The target was an IrrE N-terminal-like domain-containing protein from Burkholderiaceae. Its binding site was a mostly helical surface, with a hydrophobic patch bordered by positively charged arginines.

Target sequence: MSDADNRPYVMRGNRVAHRSAIEIVQSAETFCRLFRVSRKTRRDIAKFIESLSTRSICIDLIEDHKWLWFTDAICSPETFTILVPESTYTKACNGDETAISTICHEIGHLVLAHKAVLHNEKSAKPLQGEDAEWQADAFADYLMARMGMTPSTQLTLDFRDEE

The starting design was an 84-residue minibinder: MSSSSERMPEFLREKIREIRRKIEEKGATGKVEELLKKYEEGDEEEVVEEIEELLRELGIKPTFQPMFALLSIILKEADSRKRR

Co-folded model of the target and the binder:
Amino acid sequence: MSDADNRPYVMRGNRVAHRSAIEIVQSAETFCRLFRVSRKTRRDIAKFIESLSTRSICIDLIEDHKWLWFTDAICSPETFTILVPESTYTKACNGDETAISTICHEIGHLVLAHKAVLHNEKSAKPLQGEDAEWQADAFADYLMARMGMTPSTQLTLDFRDEE
Amino acid sequence: MSSSSERMPEFLREKIREIRRKIEEKGATGKVEELLKKYEEGDEEEVVEEIEELLRELGIKPTFQPMFALLSIILKEADSRKRR
Repeated sequence: MSDADNRPYVMRGNRVAHRSAIEIVQSAETFCRLFRVSRKTRRDIAKFIESLSTRSICIDLIEDHKWLWFTDAICSPETFTILVPESTYTKACNGDETAISTICHEIGHLVLAHKAVLHNEKSAKPLQGEDAEWQADAFADYLMARMGMTPSTQLTLDFRDEE
Repeated sequence: MSSSSERMPEFLREKIREIRRKIEEKGATGKVEELLKKYEEGDEEEVVEEIEELLRELGIKPTFQPMFALLSIILKEADSRKRR
């Protein structure tokens, strides 16, 4: 082996229980069956977002001047709520794929049951599959593909469905 | 091949356990078999509607987590049967 150091994985988000890509896809597929996510969904994103409330996934729209974060949305797992600035919501409803992907990413945190955790895994090297942000990206990518849209992440599997 | 139970958060595993216990208490195993049959026949939209009805009969509000948990059980059982 050369002297080049193998760098440890750098966590982008909270460390959570490991999930493989296959496990995330299974959860995303179950979600899509529950909410009937398909290529038809992209025709009316507002209807899809509103349907989440039928199962008590709350979407809380925040006026842009009251938005206190640098992100385009944020998840509140304690209240099972996604906080979304009005500008992000408007872009998503107008078909902006980056905004739609952002909302799907936050849905992923709720579906995969991510929550803030203490740093108690210091004795083991973190893995990509233990990164809540990677898991939520993989979840969002599946939903975007299911809707016939291009995932905004840098995954190697970048499909565009022509329908 | 669904997500393993050791990788689920404690509250989701607890929800699945609650659902299984209530199914046994109410003698609703036959309804679960009926749901599985409908899913295998391709009636997925009816399966979601009947999962909601079953949860209400069990006294469980059909919010996301119970709906997702019971649907996951059905999908796992269907996948397990395909192994044969």

The binder's fourth helix laid F64, M67, F68, L71 and L75 across the patch, while E44, E45 and E52 on its third helix paired with target R33, R36 and R55, respectively. Each candidate was made from the best design so far, called the baseline. All structures and binding effects here were computed, and would need experiments to confirm them.

The first candidate carried R7K, in a loop where the arginine formed a salt bridge with target E23. Predicted affinity was essentially unchanged, and the baseline stayed. Lysine still touched E23 but lost the bridge, suggesting that this pairing contributed little.

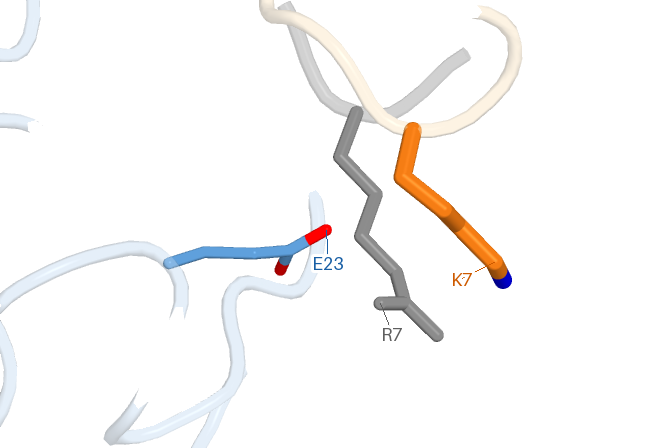
R7K beside target E23, with the old binder laid onto the new pose, the old side chain in gray, the new one in orange and the target residue in blue. In every panel, a dashed line is a polar contact in that particular model; some don't hold up in repeat predictions, and the text doesn't count them.

Next came M1E and S2T, at the tip of the chain with no stable target contacts, and L71V, where the leucine lay against target T30 and L34. The modelled interface deteriorated sharply. The tip stayed free, valine reached only T30, and binder E45 lost its bridge to target R36. Shortening the leucine was the likeliest cause, though it was not tested alone.

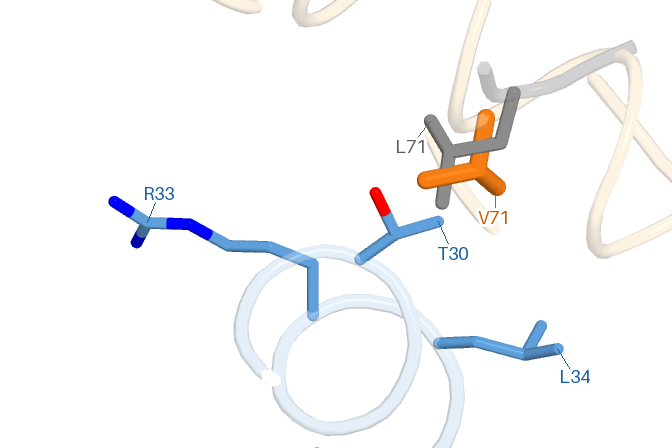
L71V with target T30, R33 and L34.

E24R and G42Y altered positions outside the interface, while the accompanying F64I replaced a ring nestled among target F31, L34, F35, R55, I57, F80 and V111. This candidate was a far poorer predicted binder and could not be placed reliably on the target. Isoleucine may have filled the pocket badly, although the other changes could also have mattered.

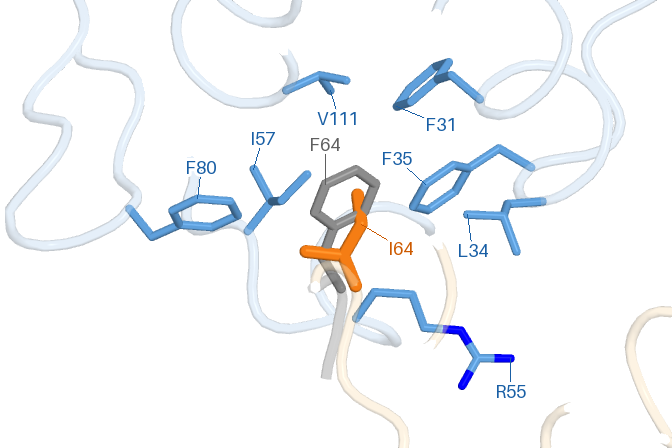
F64I with target F31, L34, F35, R55, I57, F80 and V111.

Another candidate combined E44Y, E49D and L75I. Binder E44 had bridged to target R33, E49 had no lasting partner, and L75 rested on target T30 and R33. Predicted affinity increased, and all three changes entered the baseline. Y44 lay against R33, D49 gained a salt bridge to target R36, I75 kept T30, and binder V48 now met target L34. The added charge pairing and packing plausibly helped, but their shares could not be separated.

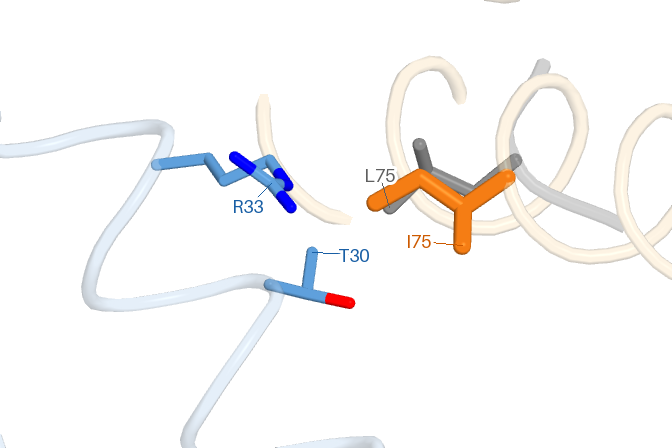
L75I beside target T30 and R33.

Y39F, Y44L and F68I followed. Binder Y39, on the second helix, grazed target R33, Y44 leaned on that arginine, and F68 covered target S27, T30, F31 and V111. The result was predicted to bind much more weakly, with no dependable pose. Losing the broad ring at 68 was one plausible explanation among the three changes.

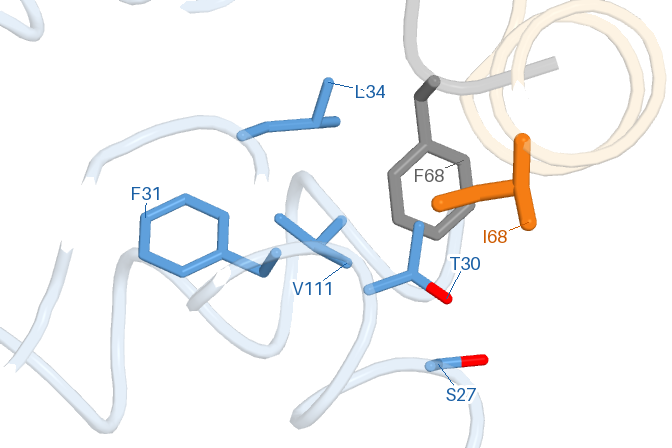
F68I with target S27, T30, F31, L34 and V111.

V48Y, F64E and L71Y each replaced a residue touching target L34, with F64 also filling the pocket and L71 reaching target T30 and R33. Predicted affinity decreased steeply, and no convincing bound arrangement emerged. A charge in the oily pocket was probably costly, and the bulky tyrosines may have added crowding.

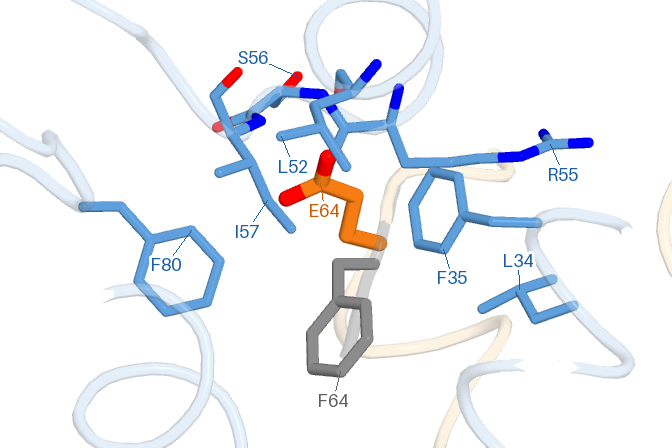
F64E laid onto the earlier design's pose, with target L34, F35, L52, R55, S56, I57 and F80.

The next candidate brought together R7H, Y39D and P62Y. By now R7 had no stable contact, Y39 brushed target R33, and loop residue P62 made a backbone hydrogen bond to target R55. The modelled interface held about level, so none was kept. H7 grazed target A17, D39 bridged to R33, and binder I75 also reached R33, without net benefit. Y62 preserved the hydrogen bond, as a backbone interaction often allows.

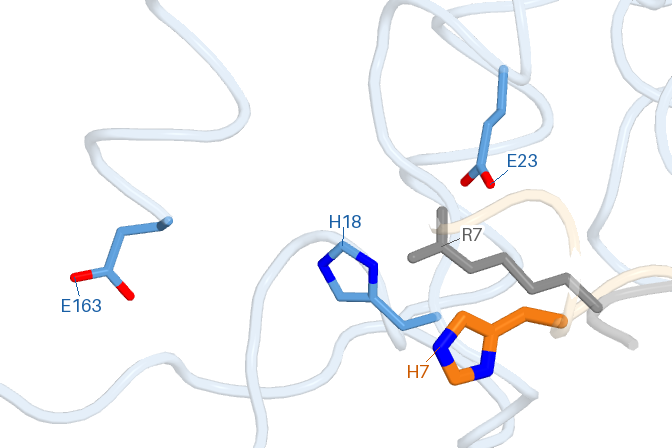
R7H with target H18, E23 and E163.

Y39N and Y44Q replaced the tyrosines beside target R33, while F64Y added a hydroxyl to the ring in the pocket. This made a poorer predicted binder. N39 hydrogen-bonded to R33, Q44 lay against it, and Y64 stayed in the pocket, but binder F68 lost target F31 and V111, and binder I75 lost target T30. The hydroxyl may have nudged the fourth helix, though its effect was not isolated.

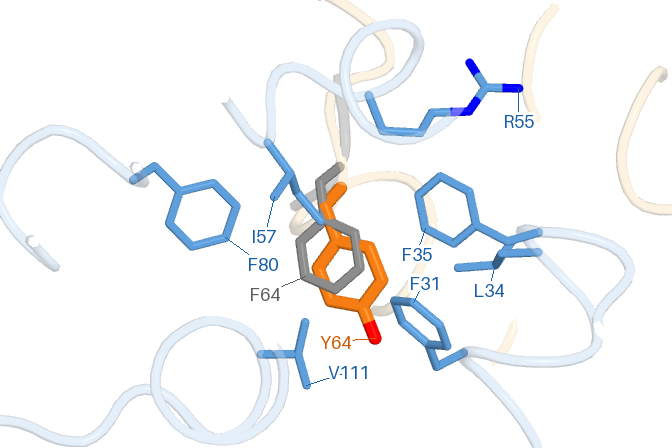
F64Y among target F31, L34, F35, R55, I57, F80 and V111.

E40M changed a second-helix residue with no regular target partner. Predicted affinity hardly moved, and the baseline stood. Methionine found no partner either, consistent with a position outside the interface.

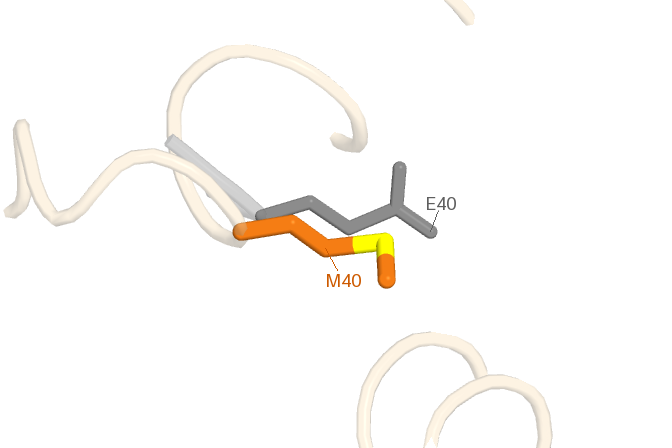
E40M, with no target residue close enough to draw.

Y39E, on its own, replaced the tyrosine that skimmed target R33. The candidate was predicted to bind more tightly and became the baseline. Glutamate formed a salt bridge with R33, while binder F68 traded target F31 for L34. Charge pairing was the likely benefit. Aspartate had bridged here earlier without a gain, perhaps because of its shorter reach or its companion changes.

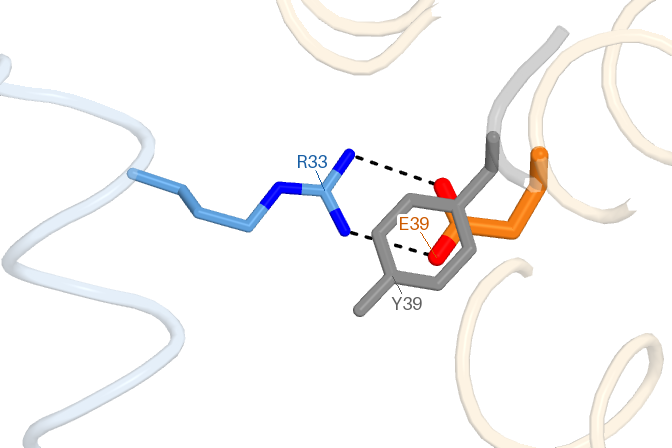
Y39E beside target R33.

S72K lengthened a small fourth-helix residue that lightly touched target T30. The modelled interface deteriorated badly. Lysine made no lasting contact and the binder shifted on the target, suggesting that the original arrangement could not accommodate a long, positive side chain there.

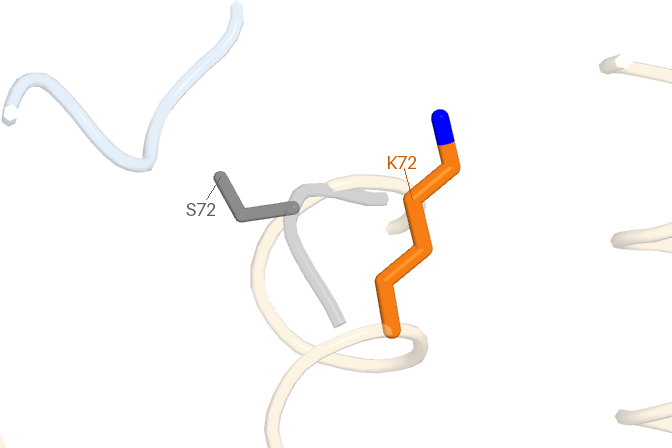
S72K, with the old binder laid onto the new pose and no target residue close enough to draw.

Then came E39K, Y44T and E45K. The glutamates had bridged to target R33 and R36, respectively, and Y44 met R33 through packing and a backbone hydrogen bond. Predicted affinity decreased greatly. T44 still touched R33 and K45 touched R36, but both bridges were gone and K39 sat near R33's like charge. Repulsion probably contributed.

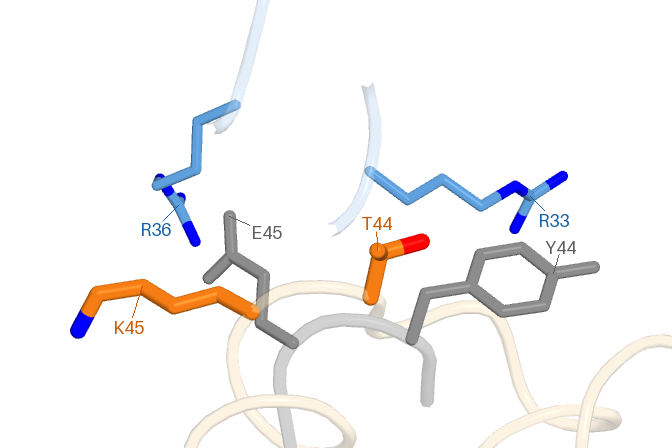
Y44T and E45K with target R33 and R36.

F64E returned alone, replacing the ring then surrounded by target L34, F35, I57, F80 and V111. It gave a much poorer predicted binder with no reliable pose. This change was therefore enough to disrupt the modelled complex, probably because it removed aromatic packing and offered a charge to a hydrophobic pocket.

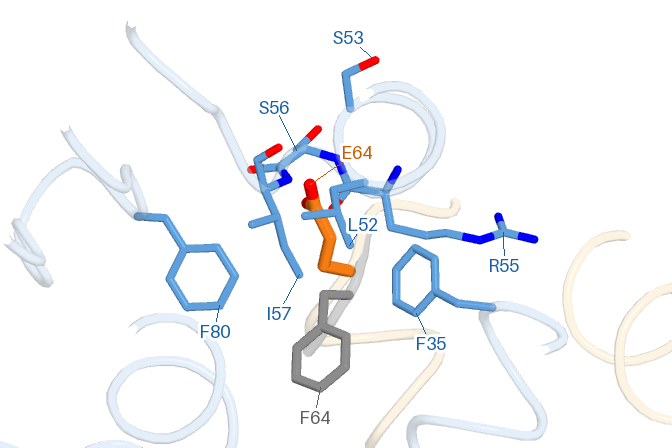
F64E laid onto the earlier design's pose, with target F35, L52, S53, R55, S56, I57 and F80.

E39D and E52D shortened the acids paired with target R33 and R55, and V47W enlarged a third-helix residue just within reach of R33. The candidate was predicted to bind far more weakly. D39 lost its bridge, D52 kept its own, and W47 still only grazed R33. Reduced reach at 39 or tryptophan's bulk could have been responsible.

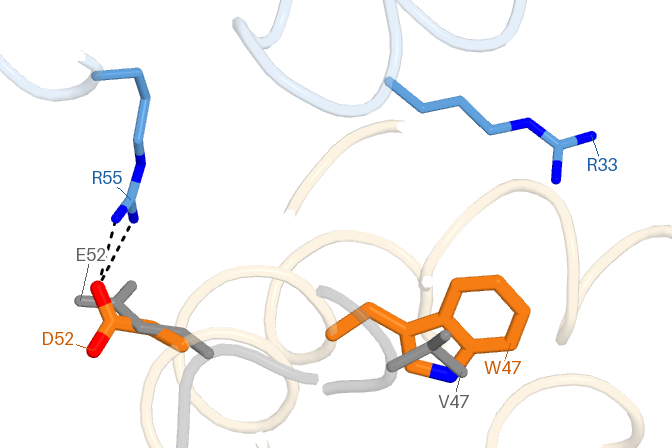
E52D and V47W with target R33 and R55.

P9F, V47E and L71N arrived together. Loop residue P9 had brushed target A113, V47 had brushed target R33, and L71 lay across target T30, R33 and L34. The modelled interface deteriorated severely. F9 had no stable contact, E47 gained a bridge to R33, and N71 retained only T30. As with valine at 71, lost packing against L34 was a plausible cause.

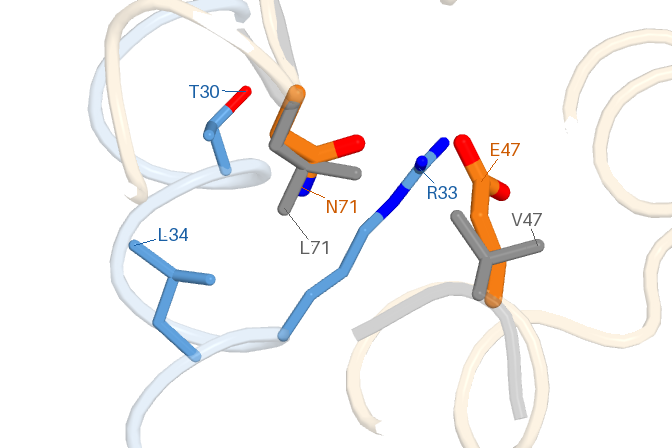
L71N and V47E with target T30, R33 and L34.

Another candidate carried F11Y, E45D and Q65K. F11, on the first helix, had no persistent contact in this baseline, E45 bridged to target R36, and Q65, on the fourth helix, touched target F80. The modelled interface improved, and all three were kept. Y11 hydrogen-bonded to the backbone of target V111 and rested against A113, while D45 and K65 preserved their predecessors' contacts and binder F68 lost target L34. The new hydrogen bond may have helped, but no candidate isolated it.

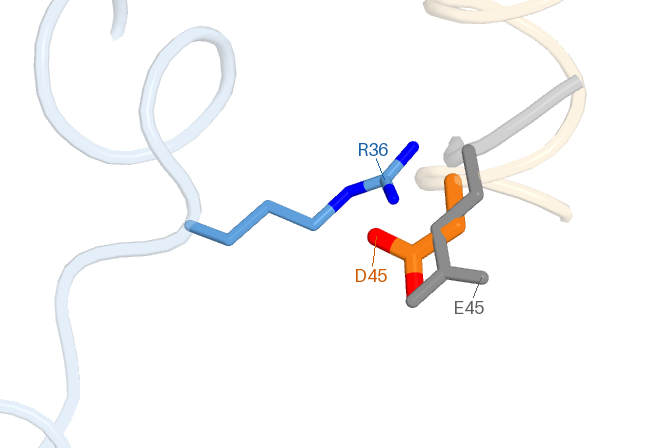
E45D beside target R36.

That candidate was the best overall, and a far better predicted binder than the start, with a confidently modelled interface. It carried F11Y, Y39E, E44Y, E45D, E49D, Q65K and L75I.

Final sequence: MSSSSERMPEYLREKIREIRRKIEEKGATGKVEELLKKEEEGDYDEVVDEIEELLRELGIKPTFKPMFALLSIIIKEADSRKRR

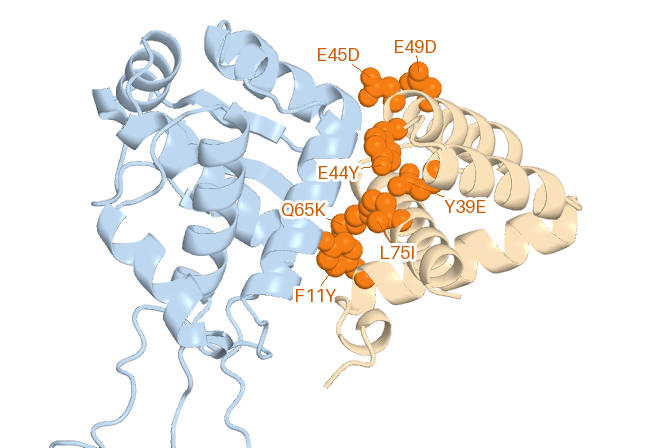
The final complex, with the target in pale blue, the binder in pale orange and side chains that differ from the start as orange spheres.

For this target, the predictions favored a hydrophobic helix flanked by acids. At its center were binder F64, in the pocket around target F35, I57, F80 and V111, and F68 and L71 near target T30, supported by binder M67 and I75. Around the edge, they favored glutamate at 39 for target R33, acids at 45 and 49 for R36, and an acid at 52 for R55. Tyrosines at binder positions 11 and 44 also suited the model, though each arrived with other changes.

The predictions argued most directly against a negative charge at binder position 64 and lysine at 72. Combined changes also cautioned against other replacements for F64 or F68, shorter or polar residues at 71, and positive charges facing the target's arginines. An extra salt bridge at the rim did not rescue predicted affinity when central packing was lost.